The target is an alkaline phosphatase, or possibly one domain of it, from an uncultured Gammaproteobacteria bacterium.

Target sequence: MSVDVIQTGDANDNQLMGDDADNIIRGLAGDDTITGNQGDDALSGGLGSDTFDYNSNNDGHDIITDFNLSEGDKLDISDLIDYQSGDNLADFVGIENIGNDSIVHIDLDGAGSGQSYVSITLFNTTLSFEDLSNANALIVL

Starting nanobody, numbered sequentially along the chain: QVQLQESGGGLVQPGGSLRLSCAASGSIISDLDVGWYRQPPGKQREWVATILPGGFILYADSVKGRFAISRDNAKNTVYLQMNDLKPEDTAVYYCNADDGAAESWGQGTQVTVSS

Predicted structure:
């Protein structure tokens, strides 16, 4: 069933989950796990080491307003992609920098011919694939 | 800690317009998730509209097409333009901002829509 369009955590470690509509989810302080599900969501981890968890077939375009590698923020795509030993992660994940933002493109099957992609805008955050990889910010297994 | 000051409420006839202001101090408003909420008489506070860093905006269904949220970075202020007001829009309107650590609320401003 539906949840509130806007959800707000507290200073503790929270688990926040949207529905299939467009949601605004704000974790505030703490090490939060945020799942937008379907829809075009706006997500904020706040302070702390936050995980943005993508664990279903998504067809929306999310924005993360405050993704921060130095705080230990991560994208968890382990349940979204079919990545296995010997695969090339670059076949699943691409980064496009537009202005001051980065757009993370996730090809669910890594074949380049997939029907559905997850697209995540990291607002005001300029990162390369190597930045995410070196910081261990992509959870793939 | 951001501080918020609402203004612009008042008495208006149905079909009329009001513009609410939420002035911020202590933080740069363009870095904040800023929202408007309202509490109708005898009811729980409900979300109305939110503007995010980068200018992304979302509205409650009950106000889509009638209300417009905007931000003036030079004045460190968020506005809520309310058009085609109805008696059910009567409420105390609150500004809320989120800086990533905690929420802050303004004191509220009363909007009364009555003929």

All structures and effects here are computed predictions for the binding interface, not measurements.

The first step is Glu103Gly, in CDR3 of the binder. The glutamate lies against the target's Thr8 and forms a salt bridge with its Arg26. Swapping in glycine is predicted to leave a far weaker binder, and the variant cannot be placed reliably on the target. Glycine removes the charge and frees the backbone, and either could unsettle the loop.

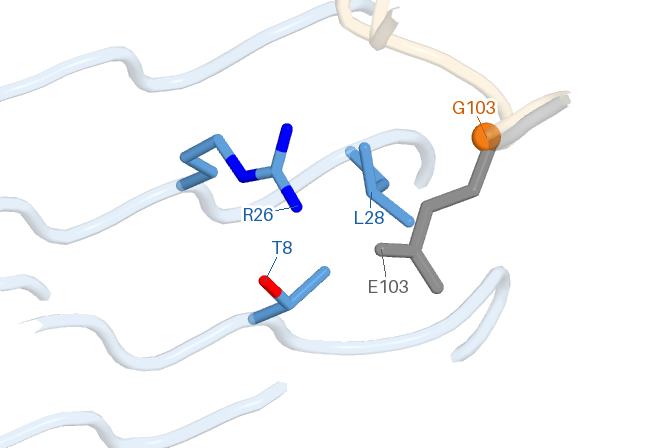
Glu103Gly laid onto the earlier pose beside Thr8, Arg26 and Leu28, with the old side chain gray, the new residue orange and target residues blue. Only one of the repeated predictions is pictured each time, with dashes for its possible hydrogen bonds; only those that persist from model to model count as bonds in the text.

Glu103Trp replaces the same partner of Thr8 and Arg26 with a large aromatic. It comes out as strongly affinity-reducing in the prediction, again without a trustworthy binding mode. Tryptophan can stack on arginine in principle, but here bulk seems no substitute for a carboxylate.

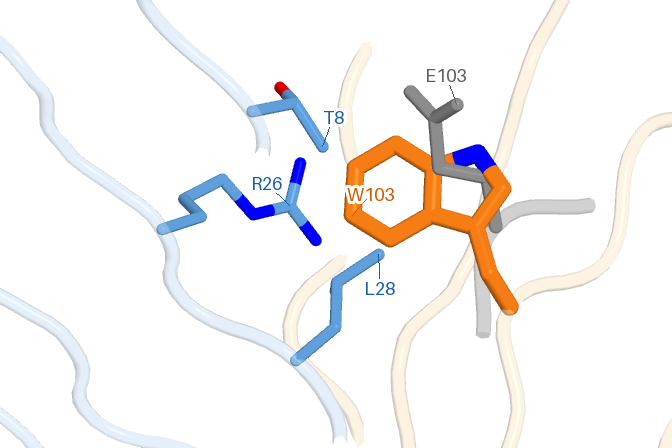
Glu103Trp with the target's Thr8, Arg26 and Leu28.

Asn96Ser changes another CDR3 residue, one that hydrogen-bonds to the target's Arg26. The binder bearing it is expected to stick worse than the running best, which is still the starting design. Ser96 keeps no consistent contact with the target, probably because its hydroxyl falls short of where the amide reaches.

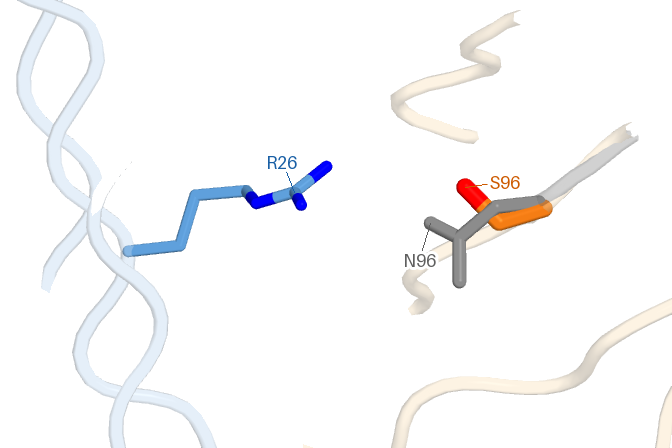
Asn96Ser with the target's Arg26.

Next comes Asp33Glu + Gly54Asp + Gly100Arg, one mutation in each CDR. Asp33 grazes the target's Arg26 and Ser44, Gly54 grazes Phe123, and Gly100 makes backbone-to-backbone hydrogen bonds with Ala29 and Leu47. If these changes are made, the binder is predicted to bind about equally well, so they are not kept.

Glu33 gains a salt bridge to Arg26, and Asp54 meets Phe123 and hydrogen-bonds to Asn124. Arg100 keeps the backbone bonds, adds a hydrogen bond to the Gly46 backbone, and pairs with the target's Asp66 and Glu71. Exposed charge pairs often barely repay the cost of shedding water and ordering long side chains, which may be why these bring no net gain.

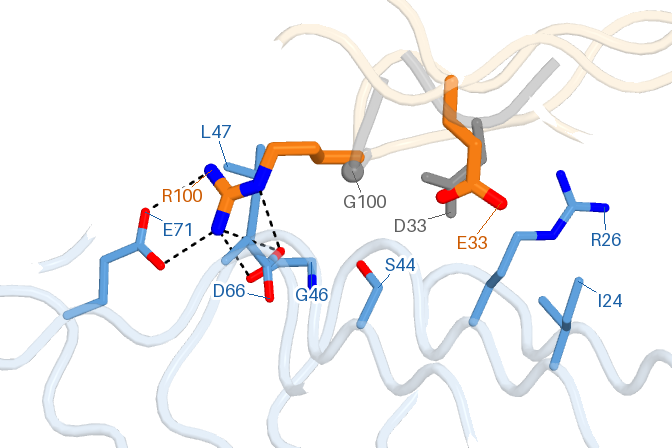
Gly100Arg and Asp33Glu with the target's Ile24, Arg26, Ser44, Gly46, Leu47, Asp66 and Glu71.

Gly54Lys + Gly100Gln + Ala102Ser revisits both glycines, one near the target's Phe123 and the other bonded to Ala29 and Leu47, and alters an alanine that brushes Leu28. The predicted grip loosens, and the docking becomes uncertain. No single mutation can be blamed, and since both glycines were just replaced without net loss, neither looks strictly required.

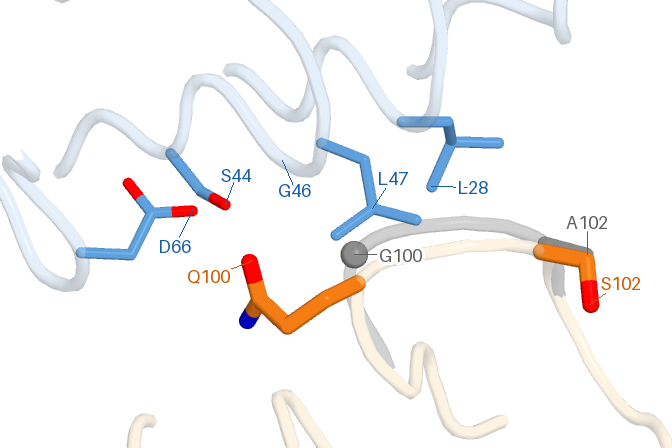
Gly100Gln and Ala102Ser laid onto the earlier pose, with the target's Leu28, Ser44, Gly46, Leu47 and Asp66.

Thr50Val alters a CDR2 residue that rests on the target's Ile24. As modeled, it appears to impair binding, and no dependable arrangement of the complex emerges. Valine is nearly the same shape and ought to suit an isoleucine neighbor, so the contacts do not explain this. The threonine hydroxyl may have a role within the nanobody.

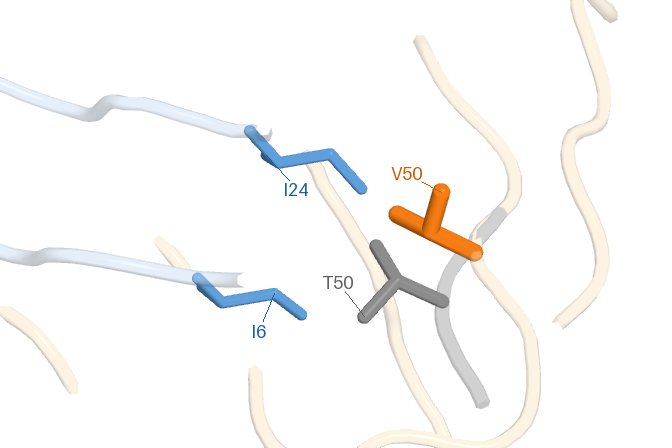
Thr50Val with the target's Ile6 and Ile24.

Ala102Glu puts a charge on the CDR3 residue that brushes the target's Leu28. Swapping it in should, by the prediction, leave an equally good binder, and it is not carried forward. Glu102 still only skims Leu28, while the neighboring Ala101 gains a backbone hydrogen bond to the target's Ala29. This side chain probably faces mostly solvent.

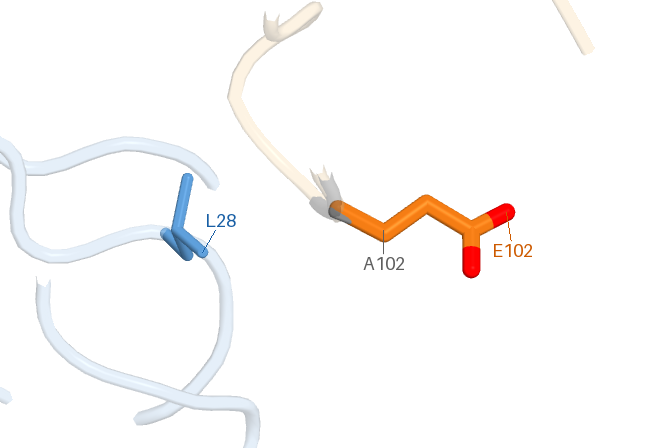
Ala102Glu with the target's Leu28.

In Leu52Val + Gly54Arg + Asn96Leu, the old leucine lightly touches the target's Ala42 and Thr65, the glycine sits near Phe123, and the asparagine bonds to Arg26. The computed verdict is strongly affinity-reducing, with no reliable placement on the target. Leu96 cannot make the hydrogen bond, which fits the serine result, but the CDR2 mutations may contribute too.

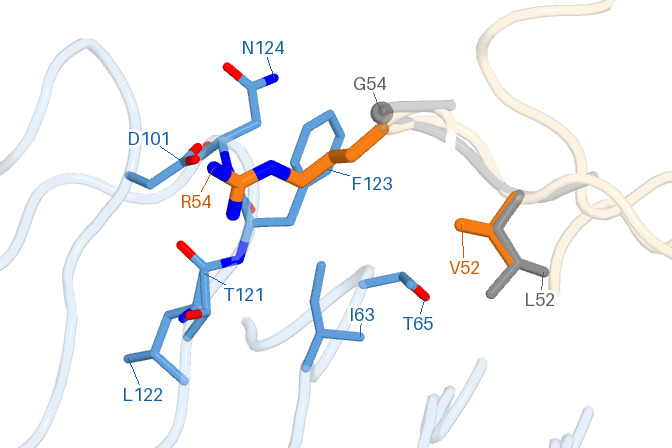
Gly54Arg and Leu52Val laid onto the earlier pose, with the target's Ile63, Thr65, Asp101, Thr121, Leu122, Phe123 and Asn124.

Glu103Asp shortens the binder's partner for Thr8 and Arg26 by one methylene. The binder bearing it is predicted to stick worse than the running best, and its position on the target is doubtful. The loss is smaller than with glycine or tryptophan, suggesting that the charge helps but that glutamate's reach matters as well.

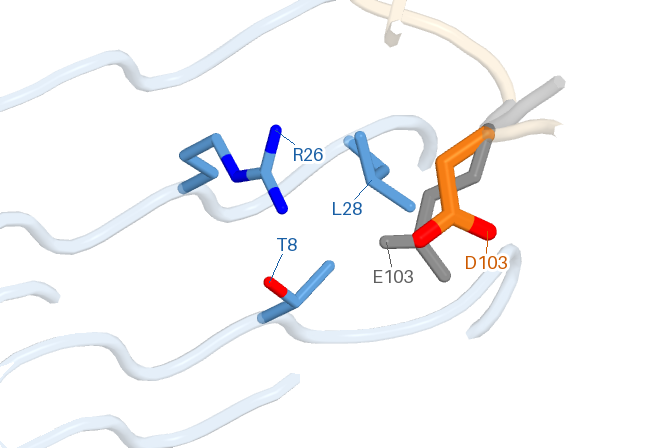
Glu103Asp with the target's Thr8, Arg26 and Leu28.

Leu58Phe enlarges a CDR2 side chain that sits on the target's Ile24. If this mutation is made, the binder is expected to bind better, and it becomes the running best. Phe58 retains Ile24 and extends to Ala42, while the binder's Trp47 also reaches Ile24 and its Ala101 bonds to the Ala29 backbone. Those last two contacts also appeared in neutral steps, so the likelier cause is the ring covering more of the nonpolar strand surface.

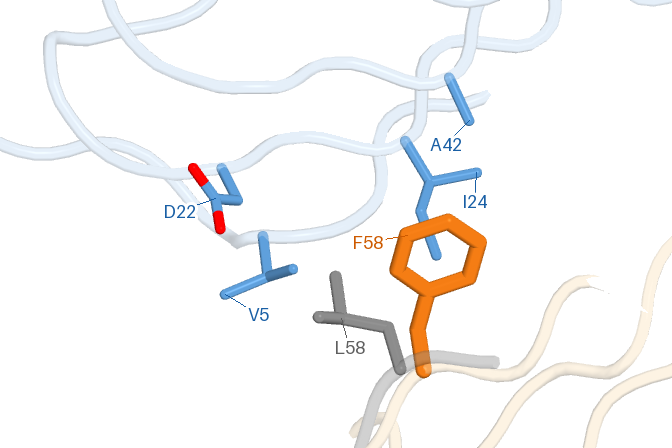
Leu58Phe with the target's Val5, Asp22, Ile24 and Ala42.

On this background comes Gly54Ala + Phe56Tyr + Glu103Asp. Gly54 is at the edge of the target's Phe123, Phe56 lies against Ile63 and Phe123, and Glu103 engages Thr8 and Arg26. The modeled grip loosens greatly. Ala54 now contacts Phe123, but Tyr56 keeps only Ile63. Asp103 preserves the salt bridge while losing Thr8, and the binder's Asp33 loses a contact with Arg26. Glu103Asp was unfavorable alone and plausibly accounts for part of the drop.

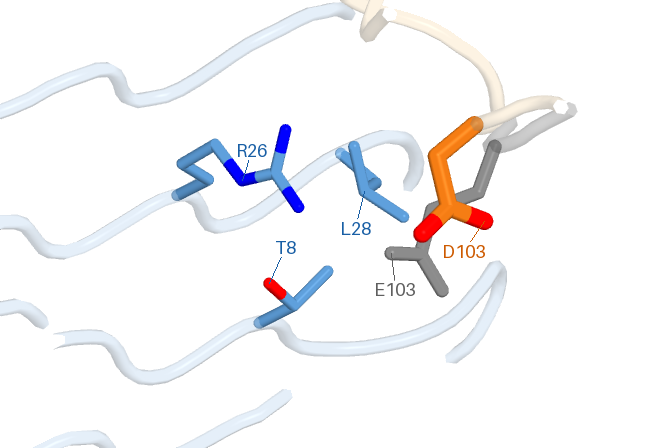
Glu103Asp with the target's Thr8, Arg26 and Leu28.

Asp33Asn + Leu52Tyr + Pro53Ile follows. In the running best, Asp33 leans on the target's Arg26, Leu52 just reaches Ala42 and Thr65, and Pro53 skims Phe123. The modeled combination appears to enhance binding, and all three mutations are carried forward.

Tyr52 settles against Ala42 and Thr65, Ile53 remains marginal, and Asn33 has no lasting contact. The binder's Glu103 trades Thr8 for Leu28, its Trp47 leaves Val5, and its Asp98 lies less closely on Arg26 but keeps a salt bridge to it. Fuller packing by the tyrosine is an attractive explanation, though no variant isolates it.

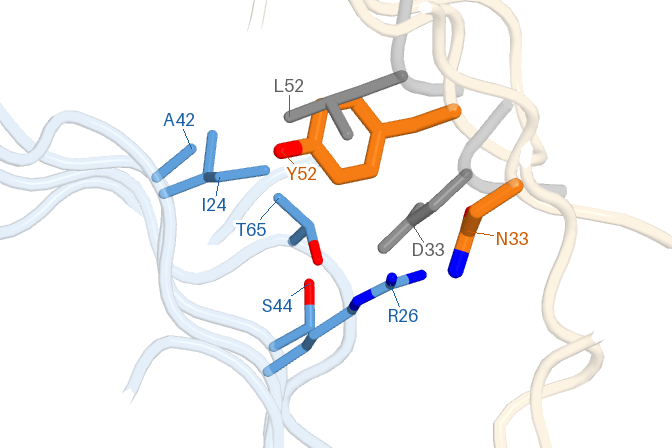
Leu52Tyr and Asp33Asn with the target's Ile24, Arg26, Ala42, Ser44 and Thr65.

Gly54Val changes only the CDR2 glycine bordering the target's Phe123. Swapping it in is predicted to leave a far weaker binder, with no settled way of docking. Aspartate was accommodated here in an earlier combination, so the trouble may be valine's branching close to the backbone, which suits tight turns poorly.

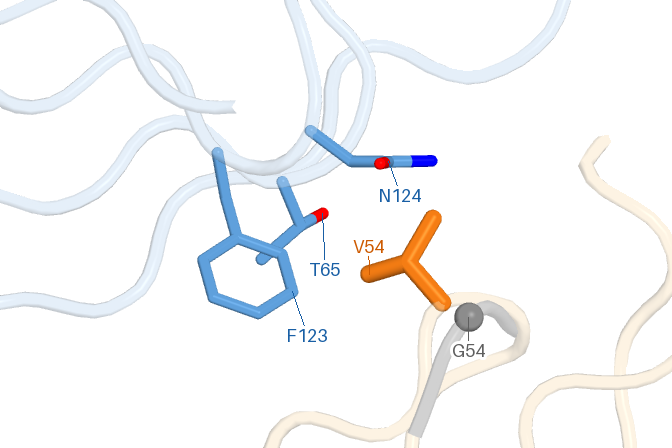
Gly54Val with the target's Thr65, Phe123 and Asn124.

Thr50Ser + Gly54Asp + Phe56Tyr lies wholly in CDR2. Thr50 now only grazes the target's Ile24, Gly54 borders Phe123, and Phe56 covers Ile63 and Phe123. The prediction marks the set as strongly affinity-reducing. Asp54 again meets Phe123 and bonds to Asn124, and Tyr56 keeps both partners, but Ser50 drops out of contact and the binder's Tyr52 loses Ala42. These modest changes hardly explain so large a fall.

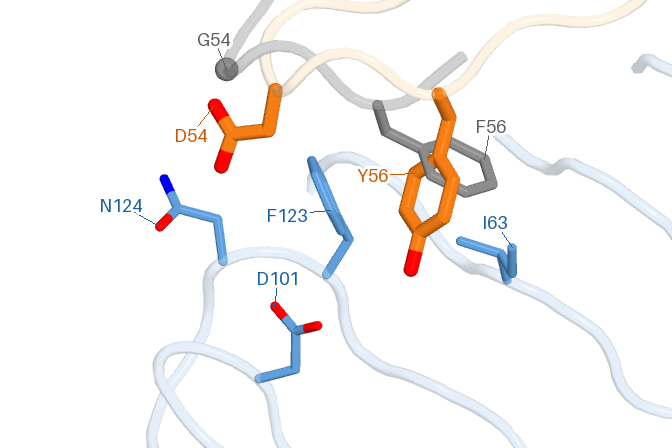
Phe56Tyr and Gly54Asp with the target's Ile63, Asp101, Phe123 and Asn124.

Phe56Tyr + Asp98Gly + Gly100Phe alters the ring on the target's Ile63 and Phe123, an aspartate that pairs with Arg26 and touches Leu28, and the glycine bonded to Ala29 and Leu47. The binder bearing them is computed to stick worse than the running best.

It also docks differently. Tyr56 lies among the target's Ile24, Asp41, Ala42 and Ile63 and hydrogen-bonds to the Asp40 backbone. Phe100 moves to the target's His105, and Gly98 hardly reaches the target's Ile98 and Ile103. Removing a salt bridge while adding bulk at the backbone pairing probably releases CDR3 from its site.

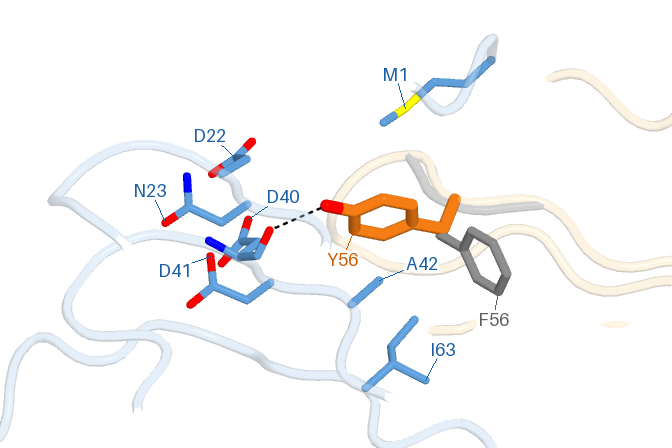
Phe56Tyr with the old binder laid onto the new pose, beside the target's Met1, Asp22, Asn23, Asp40, Asp41, Ala42 and Ile63.

Phe56Leu makes the side chain on the target's Ile63 and Phe123 smaller and aliphatic. If it is made, the binder is predicted to bind better, and it becomes the running best. Leu56 touches only Phe123. The binder's Trp47 gains the target's Met1 and Val3, and Phe58 gains Met1, while Phe58 gives up Ile24 and Tyr52 gives up Ala42. The smaller residue may let the nanobody settle toward the target's N-terminus.

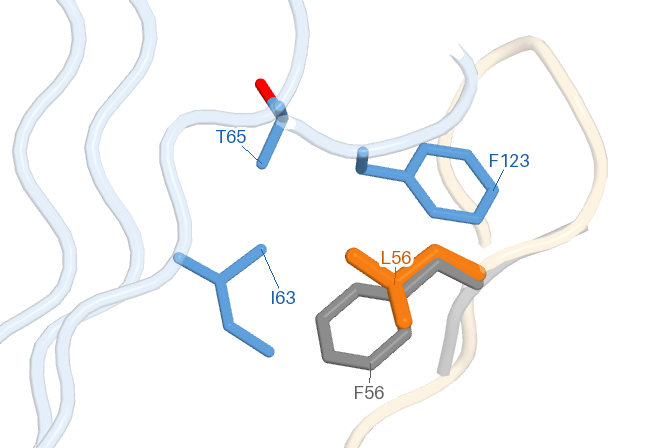
Phe56Leu with the target's Ile63, Thr65 and Phe123.

The best design overall is therefore Asp33Asn + Leu52Tyr + Pro53Ile + Phe56Leu + Leu58Phe. It has a confidently modeled interface and is predicted to bind far better than the starting nanobody.

Final sequence: QVQLQESGGGLVQPGGSLRLSCAASGSIISDLNVGWYRQPPGKQREWVATIYIGGLIFYADSVKGRFAISRDNAKNTVYLQMNDLKPEDTAVYYCNADDGAAESWGQGTQVTVSS

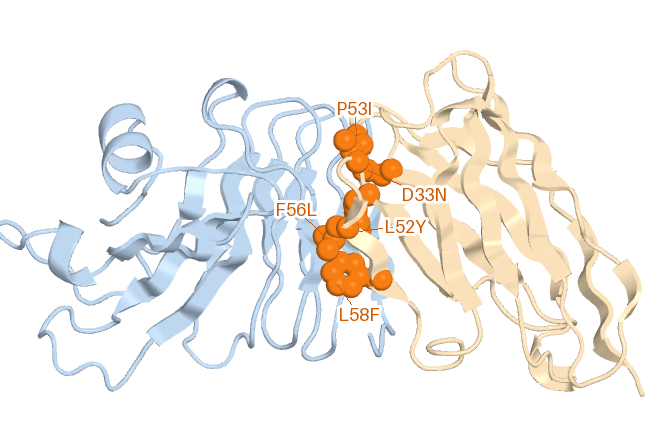
The whole final complex, with the target pale blue, the binder pale orange and side chains that differ from the start as orange spheres.

The predictions favor a polar CDR3 anchor around the target's Arg26, with a hydrogen-bonding amide at binder position 96, an acid at 98 and a full-length glutamate at 103. The binder's Gly100 and Ala101 pair with the target backbone at Ala29, and Gly100 also at Leu47.

Beside that anchor they favor fitted, largely nonpolar packing. The binder's Trp47 covers the target's Met1, Val3, Ile6 and Ile24, and its aromatic Phe58 covers Met1, Ala42 and Ile63. Tyr52 rests on the target's Thr65, and a leucine at 56, against Phe123, does better than phenylalanine. The binder's Tyr59 and Asp61 add backbone hydrogen bonds to Met1, though these could depend on where the modeled target chain begins.

The predictions argue against shortening or neutralizing the binder's Glu103, replacing Asn96 or Thr50, and putting valine at 54. Tyrosine at 56 appears only in losing combinations, so it is suspect but untested alone. Extra charges at the rim bring no predicted gain, and the improvements all come in steps that reshape the CDR2 packing while leaving CDR3 unchanged.